Our target is a SiaB family protein kinase from Enterobacterales.

Here is its sequence: MMPDIKYTEFFSPSHQHDITLYYVGYFSQNIISSLAETMRLQLEKKQLPAGIRRRLFSTFVEMVQNITRYSAAQLTAFDHPIEVRHGSVCLGYENGKYFLLCANPVSPDDVEKLRGRLEPLRGMTLDEIRLAYKVSLRDETPSSSKGADMGLLTVARDASEPLQFTFRADASTGLSTFYLKAII

And here is the starting binder: VSKRLERIPSSLYIPKGDFSLEESLRAAERIANAKYDELRPSFGRVEFELFVREDDDSYIFTFDFVFERRDE

The predicted pose of the binder on its target:
């Protein structure tokens, strides 16, 4: 199994890594549910501790829902858009830990939005992330942006290492590819 | 206006050690059915193609959703 070259900068060069699940294509809620069921069955066969399985599952759901929020590659049926967006997700194992890695194209505006959400987390301790999560949970402002913010905080809280991310510009499209890796 | 076929591909990789071929096919079919159900209402006449191949480590599934596209 060979992820495309866009993923290689996130894999350890000195370790052989095992890919457990890799999907590239379009994401909808029904497709996400089907991918999640496949992953659940795979993790049960590996006999992982229940806590690890729960964190992997919740992290998977949050990260692939992020594709449906930010992917610039929305499918169009003839003359109208559909609630389906293109990206990829990889569940793998390296250096004794499982990881989730997602990629999708994003607009320049979304690069700045995502960077603004993610850069602060890079410099935070786990205790600071837990506090930010509690503060955000107490915020009574209902909005779809709060759901996106809580999703990334949940991923950061449940990861065993700081989230890794990068943006790679694609001059041919004027978009960037957003990469996000969570080590569990 | 002329019509031609277009494809919407997706690919799924499943390691051979995790699932049997039968289990891998069931997983691929589940995702393919979800893709078909999601896309069919918007595209009209459609076909679905499932292709299976393997390398040394994985089963590789390609799910093509095929529809007629109208050219301008």
């Amino acid at each position: 199994m060979m992820p495309d070259i866009k993923y290689t900068e996130f894999f350890s060069p000195s370790h052989q890594h095992d890919i457990t699940l890799y999907y590239v294509g379009y994401f909808s809620q029904n497709i996400i549910s089907s991918l999640a069921e496949t992953m659940r069955l795979q993790l049960e066969k590996k006999q992982l501790p229940a806590g690890i399985r729960r964190r992997l599952f919740s992290t998977f759901v949050e990260m692939v829902q992020n594709i449906t929020r930010y992917s610039a590659a929305q499918l169009t049926a003839f003359d109208h858009p559909i609630e389906v967006r293109h990206g990829s997700v990889c569940l793998g194992y390296e250096n004794g830990k499982y990881f989730l890695l997602c990629a999708n194209p994003v607009s320049p505006d979304d690069v700045e939005k995502l960077r603004g959400r993610l850069e602060p987390l890079r410099g935070m301790t786990l205790d600071e992330i837990r506090l930010a999560y509690k503060v955000s949970l107490r915020d009574e402002t209902p909005s779809s942006s709060k759901g996106a913010d809580m999703g990334l905080l949940t991923v950061a809280r449940d990861a065993s290492e700081p989230l890794q991310f990068t943006f790679r510009a694609d001059a041919s499209t004027g978009l960037s590819t957003f990469y996000l890796k969570a080590i569990i | 206006v002329s019509k031609r076929l277009e494809r919407i591909p997706s690919s799924l990789y499943i390691p051979k050690g995790d699932f049997s071929l039968e289990e891998s096919l069931r997983a691929a079919e589940r995702i393919a059915n979800a893709k078909y159900d999601e896309l069919r209402p918007s595209f009209g006449r459609v076909e679905f193609e499932l292709f299976v191949r393997e390398d040394d480590d994985s089963y590789i599934f390609t799910f093509d959703f095929v529809f007629e596209r109208r050219d301008e």

Every structure and binding effect we discuss is a computational prediction rather than a measurement.

## Mutant 1

We begin with proline in place of the binder's Ser11, asparagine in place of Asp18 and glutamine in place of Leu39. The original residues respectively pair backbones with target Val24, form a salt bridge with Lys46 and rest against Leu75.

Should the binder carry all three, its predicted affinity will fall sharply, so the starting design remains our best so far, the incumbent. No reliable pose emerges. Proline, lacking an amide hydrogen, may disrupt strand pairing, though its effect isn't isolated.

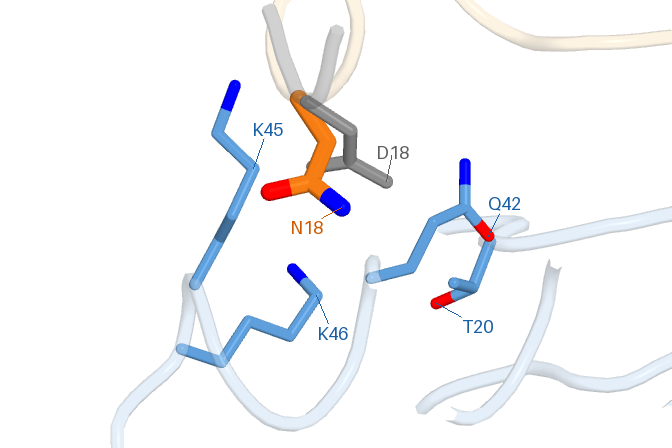
Asparagine (orange) in place of binder Asp18 (gray), with target Thr20, Gln42, Lys45 and Lys46 in blue. Here and below, any dashes link polar atoms that lie close in one sampled model; some don't hold up in repeat predictions, and the text doesn't count them.

## Mutant 2

Next comes glycine in place of Ser42, which sits at the end of the binder's helix against target Ile82.

Computed affinity following this substitution turns out far lower, and we keep serine. The binder finds no convincing placement, perhaps because glycine both removes a contact and loosens the helix.

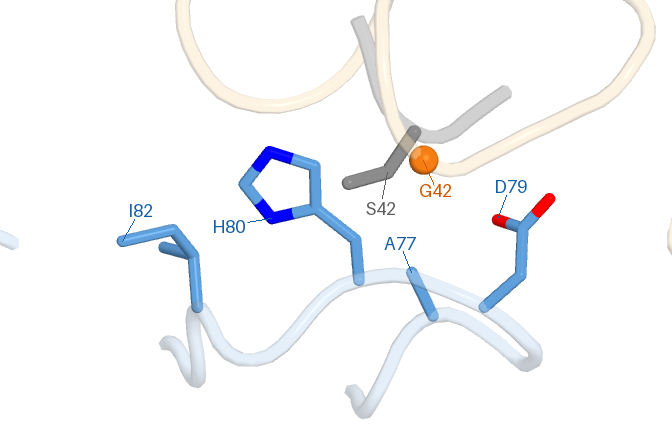
Glycine in place of binder Ser42, with target Ala77, Asp79, His80 and Ile82.

## Mutant 3

Now take valine in place of Ile8, aspartate in place of Tyr13 and leucine in place of Ala34. On the binder's first strand, Ile8 touches target Tyr26 and Leu75, while Tyr13 lies against target Tyr22 and pairs with its backbone. Ala34, on the helix, meets target Asn30 and Ile31.

With these substitutions, the binder is predicted to grip much worse, and we drop them. There is no dependable pose to inspect; lost aromatic packing and crowding by leucine are both plausible causes.

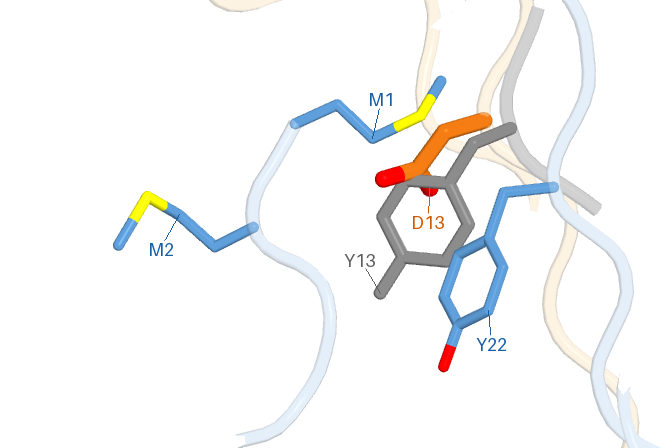
Aspartate in place of binder Tyr13, with the mutant laid onto the earlier design's pose beside target Met1, Met2 and Tyr22.

## Mutant 4

Here the binder has tyrosine in place of Ser11, glutamine in place of Phe19 and methionine in place of Ser42. The serines contact target Val24 and Ile82 respectively, and Phe19 reaches from a loop to target Leu41, Gln42 and Lys45.

Should it carry this set, its modelled affinity will plunge. The incumbent stays. No trustworthy complex forms, possibly because polar glutamine cannot replace a ring lying along the target's helix, although either bulky replacement for serine could contribute.

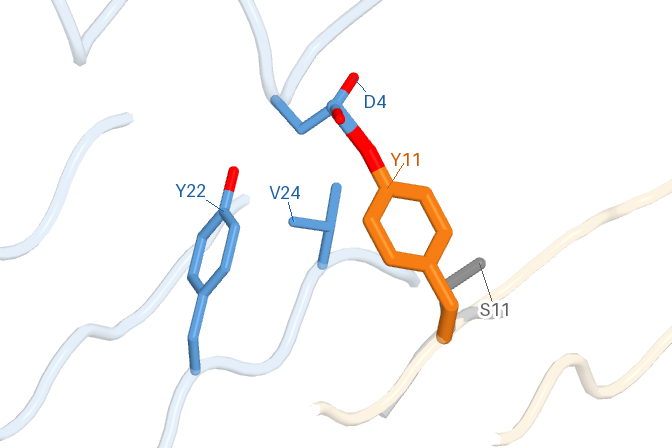
Tyrosine in place of binder Ser11, with target Asp4, Tyr22 and Val24.

## Mutant 5

Consider asparagine in place of Ser42, beside target Ile82, and glutamine in place of Glu72, the binder's terminal residue, which has no steady partner.

Predicted affinity following this pair turns out higher, giving us a new incumbent. Asn42 keeps the Ile82 contact and adds a hydrogen bond to target His80, while Gln72 stays unengaged. Asparagine's longer polar reach is an attractive explanation, but neither substitution is tested alone.

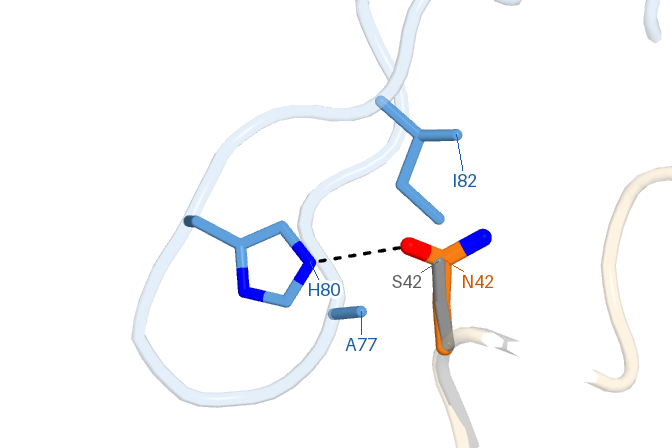
Asparagine in place of binder Ser42, with target Ala77, His80 and Ile82.

## Mutant 6

This mutant puts proline in place of Glu23 and glycine in place of Glu38 on the binder's helix, plus isoleucine in place of Arg70 on its third strand. Glu23 forms a salt bridge with target Lys45, Glu38 hydrogen-bonds to target Ser28 and Asn30, and Arg70 leans on target Phe78.

With these changes, the binder is expected to grip far worse, so none survives. Its placement becomes uncertain. Proline and glycine may destabilize the helix while also removing its polar contacts.

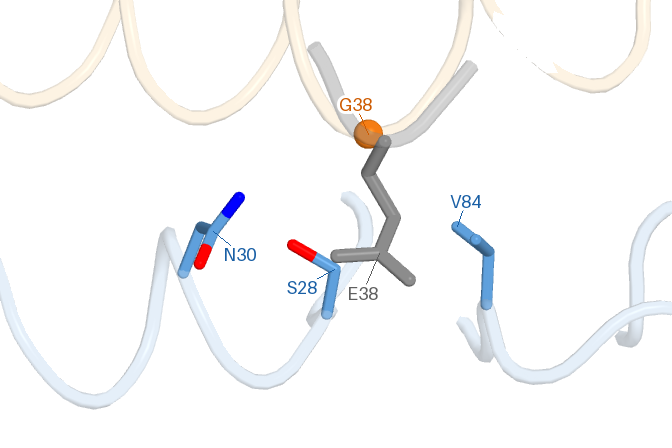
Glycine in place of binder Glu38, with target Ser28, Asn30 and Val84.

## Mutant 7

Now we have alanine in place of the binder's Leu12, valine in place of its Ile31 and glutamate in place of Asp55. The leucine touches target Leu21 and Tyr23, and the isoleucine target Ser34 and Leu35. The aspartate, on the second strand, hydrogen-bonds to the backbone of target Met1.

Should the binder carry these, its computed affinity will fall steeply, and the incumbent stands. No clear pose appears. Shortening two hydrophobic side chains together may leave the interface underfilled.

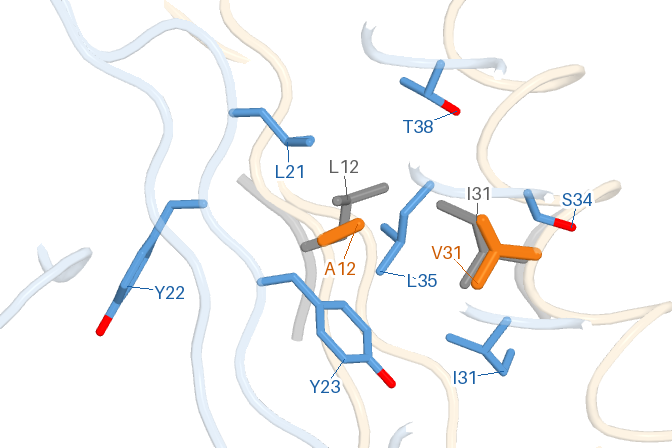
Valine in place of binder Ile31 and alanine in place of Leu12, with target Leu21, Tyr23, Ser34 and Leu35.

## Mutant 8

Try threonine in place of binder Ser11, valine in place of Leu12 and lysine in place of Arg30. Ser11 pairs with target Val24, and Leu12 meets target Leu21 and Tyr23. Arg30 lies along target Ser34 and Glu37 and hydrogen-bonds to Thr38.

Modelled affinity following these substitutions turns out lower, so we set them aside. Thr11 preserves the backbone pairing, but Val12 reaches only Tyr23 and Lys30 merely grazes Ser34. Thinner contact at either site could explain the decline.

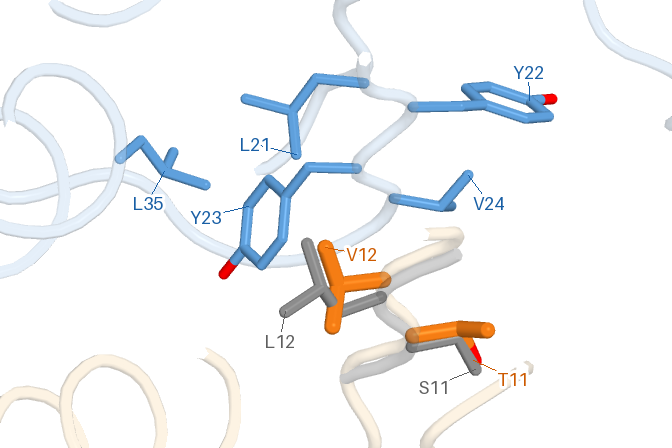
Valine in place of binder Leu12 and threonine in place of Ser11, with target Leu21, Tyr23 and Val24.

## Mutant 9

What about lysine in place of Pro15, which rests on target Thr20 at the end of the binder's first strand?

With lysine, the binder is predicted to grip better, and it becomes the incumbent. Lys15 still touches Thr20, now pairs with its backbone, and forms a salt bridge with the target's Asp18. Unlike proline, lysine offers an amide hydrogen and a positive charge. These apparently outweigh the like charge of nearby target Lys46 and some lost contacts, including binder Ser10's hydrogen bond to target Tyr23.

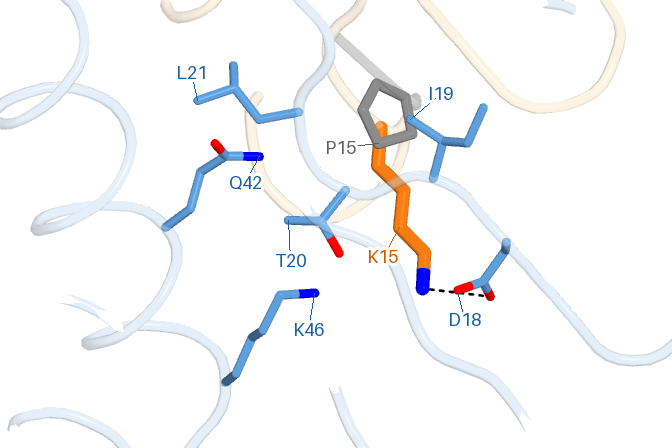
Lysine in place of binder Pro15, with target Asp18, Thr20 and Lys46.

## Mutant 10

Here we see isoleucine in place of binder Ser10, aspartate in place of Ala34 and aspartate in place of Arg69. Ser10 touches target Tyr23, Ala34 meets target Asn30 and Ile31, and Arg69 brushes target Phe78.

Should the binder carry this trio, its predicted affinity will fall, so the incumbent holds. Ile10 adds target Gly25, Asp34 trades the Ile31 contact for a hydrogen bond to target Ser34, and Asp69 settles against Phe78. However, binder Glu38 and Asn42 lose packing, which may cancel those gains.

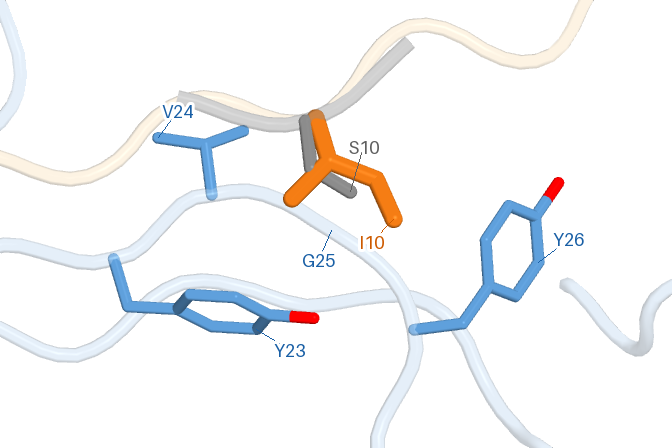
Isoleucine in place of binder Ser10, with target Tyr23, Val24, Gly25 and Tyr26.

## Mutant 11

Now look at isoleucine in place of binder Ser10 by itself, again beside target Tyr23.

Computed affinity following this substitution turns out lower, and serine stays. Ile10 touches target Tyr23 and Gly25, but binder Ala34 loses target Ile31 and binder Glu38 loses target Ser28. Both losses also occur in the previous mutant, suggesting that bulk here nudges the binder's helix out of position.

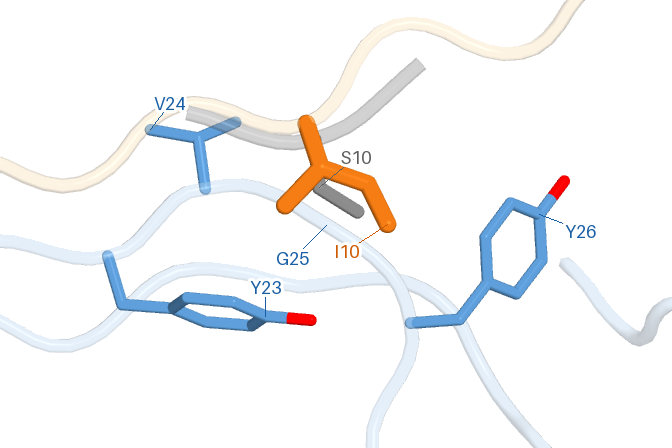
Isoleucine alone in place of binder Ser10, with target Tyr23 through Tyr26.

## Mutant 12

Next is valine in place of the binder's Asp18. This loop residue hydrogen-bonds to target Gln42, makes a backbone hydrogen bond to Lys45 and forms a salt bridge with Lys46.

With valine, the modelled grip is about the same, and we keep the incumbent. Val18 nestles against Gln42 and Lys46 without those polar bonds. That packing, with contacts regained by binder Ser10, Leu12 and Arg30, may compensate.

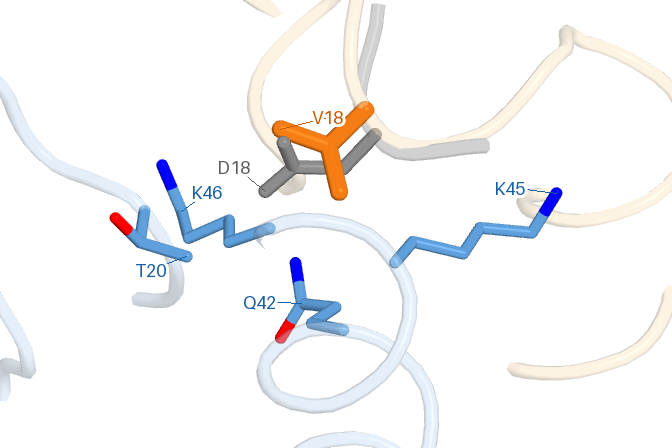
Valine in place of binder Asp18, with target Gln42, Lys45 and Lys46.

## Mutant 13

At the same site, facing target Gln42, Lys45 and Lys46, we have asparagine in place of binder Asp18.

Should the binder carry it, its expected affinity will hold roughly steady, so aspartate remains. Asn18 contacts all three partners without a salt bridge. The charge therefore seems dispensable, and the first mutant's collapse probably involves its other substitutions.

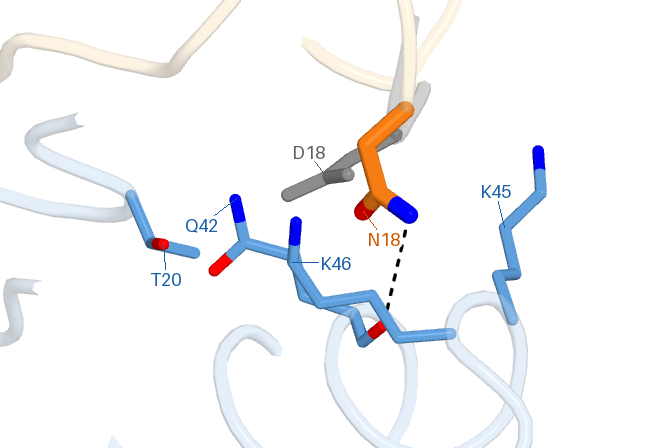
Asparagine in place of binder Asp18, with target Gln42, Lys45 and Lys46.

## Mutant 14

This binder has methionine in place of Arg30, leucine in place of Lys35 and glutamate in place of Arg69. The arginines only skim target Ser34 and Phe78 respectively, while Lys35 lies against target Ile31.

Predicted affinity following these substitutions turns out essentially unchanged, and none is kept. Each new residue sits against its predecessor's partner, and Glu69 also hydrogen-bonds to Phe78's backbone. These closer contacts bring no evident benefit, and the structure doesn't clearly say why.

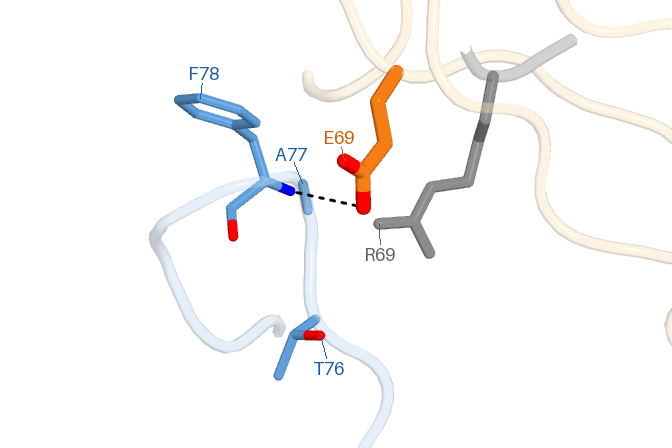
Glutamate in place of binder Arg69, with the old binder laid onto the new pose beside target Thr76, Ala77 and Phe78.

## Mutant 15

Take tryptophan in place of binder Phe19, leucine in place of Phe43 and lysine in place of Arg69. Phe19 covers target Thr38, Leu41, Gln42 and Lys45. Phe43, just past the helix, contacts target Leu75, Ala77 and Ile82, and Arg69 grazes target Phe78.

With these, the binder's computed grip is far worse, and we discard them. Trp19 retains its partners, though neighbouring binder Asp18 loses target Gln42. Leu43 only brushes Phe78, and Lys69 has no steady contact. Lost aromatic packing on the target's loop is a likely, unproven, cause.

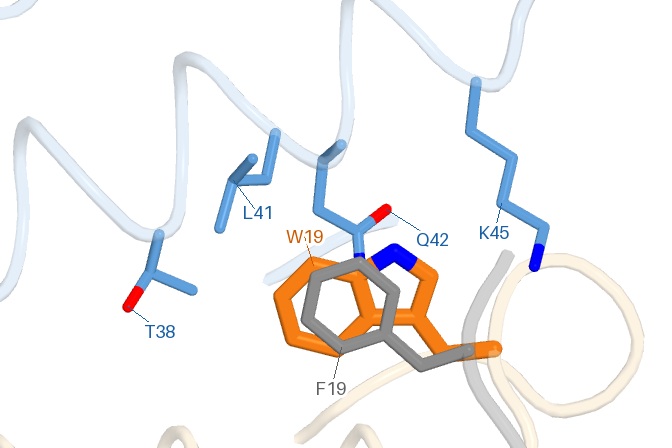
Tryptophan in place of binder Phe19, with target Thr38, Leu41, Gln42 and Lys45.

## Mutant 16

Now combine valine in place of binder Leu12, aspartate in place of Ala34 and leucine in place of Lys35. Leu12 touches target Tyr23, Ala34 meets target Asn30 and Ile31, and Lys35 shares that isoleucine.

Should the binder carry all three, its predicted affinity will rise, making this the incumbent. Those contacts persist, Asp34 hydrogen-bonds to target Ser34, and binder Ile31 gains target Tyr23. A new polar bond beside hydrophobic packing may be what helps. Yet each substitution has appeared in a mutant that brought no gain, so context seems to matter and none earns sole credit.

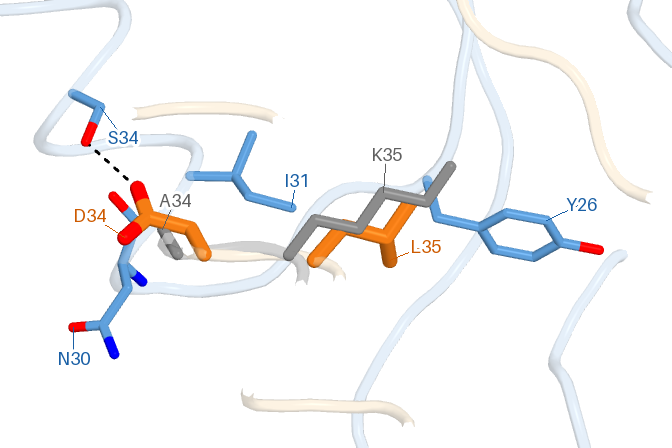
Aspartate in place of binder Ala34 and leucine in place of Lys35, with target Tyr26, Asn30, Ile31 and Ser34.

## Mutant 17

Here is tryptophan in place of binder Ile8, threonine in place of Ala27 and methionine in place of Phe63. Ile8 rests on target Tyr26, while the other two lightly touch target Thr38 and Tyr23 respectively.

Modelled affinity following this set turns out lower, and the incumbent stays. Trp8 adds target Met1 and Met2, Thr27 presses on Thr38, and Met63 remains marginal. But binder Ile31 loses target Leu35, so gains at the edge may come at the centre's expense.

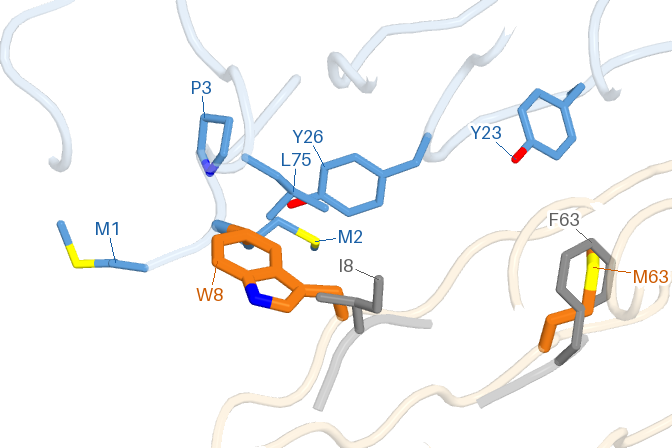
Tryptophan in place of binder Ile8 and methionine in place of Phe63, with target Met1, Met2, Tyr23 and Tyr26.

## What this target wants

Our best design is mutant 16, predicted to bind far better than the start. It carries the substituted residues Val12, Lys15, Asp34, Leu35, Asn42 and Gln72.

Here is its sequence: VSKRLERIPSSVYIKKGDFSLEESLRAAERIANDLYDELRPNFGRVEFELFVREDDDSYIFTFDFVFERRDQ

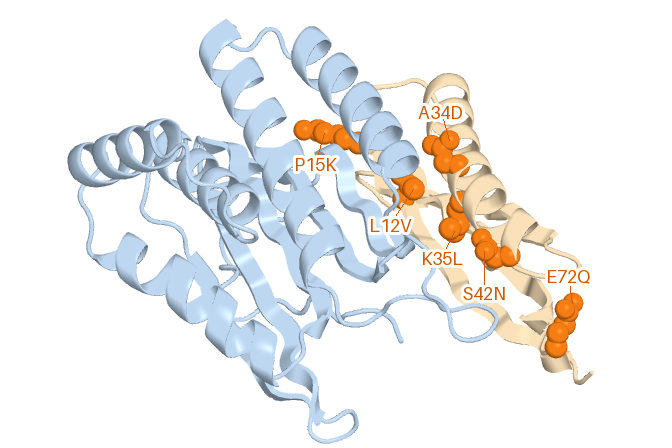
The whole final complex, with the target pale blue, the binder pale orange and side chains that differ from the start as orange spheres.

The predictions favor a binder strand whose positions 11, 13 and 15 pair with the backbones of target Val24, Tyr22 and Thr20. Along it, they favor small serine at 10, an aliphatic residue at 12, the retained tyrosine at 13 and, most clearly, lysine at 15 facing target Asp18.

On the binder's helix, they favor hydrophobic residues at 31 and 35 against target Tyr23, Leu35 and Ile31, accompanied by aspartate at 34 and a compact polar residue at 42. Phenylalanines at binder positions 19 and 43 cover the target's helix and loop, while charge at binder position 18 appears optional.

The predictions argue directly against isoleucine at 10 and glycine at 42. Less certainly, because those substitutions come in groups, they discourage proline within the pairing strand or helix, and the removal of the aromatic rings at 13, 19 and 43.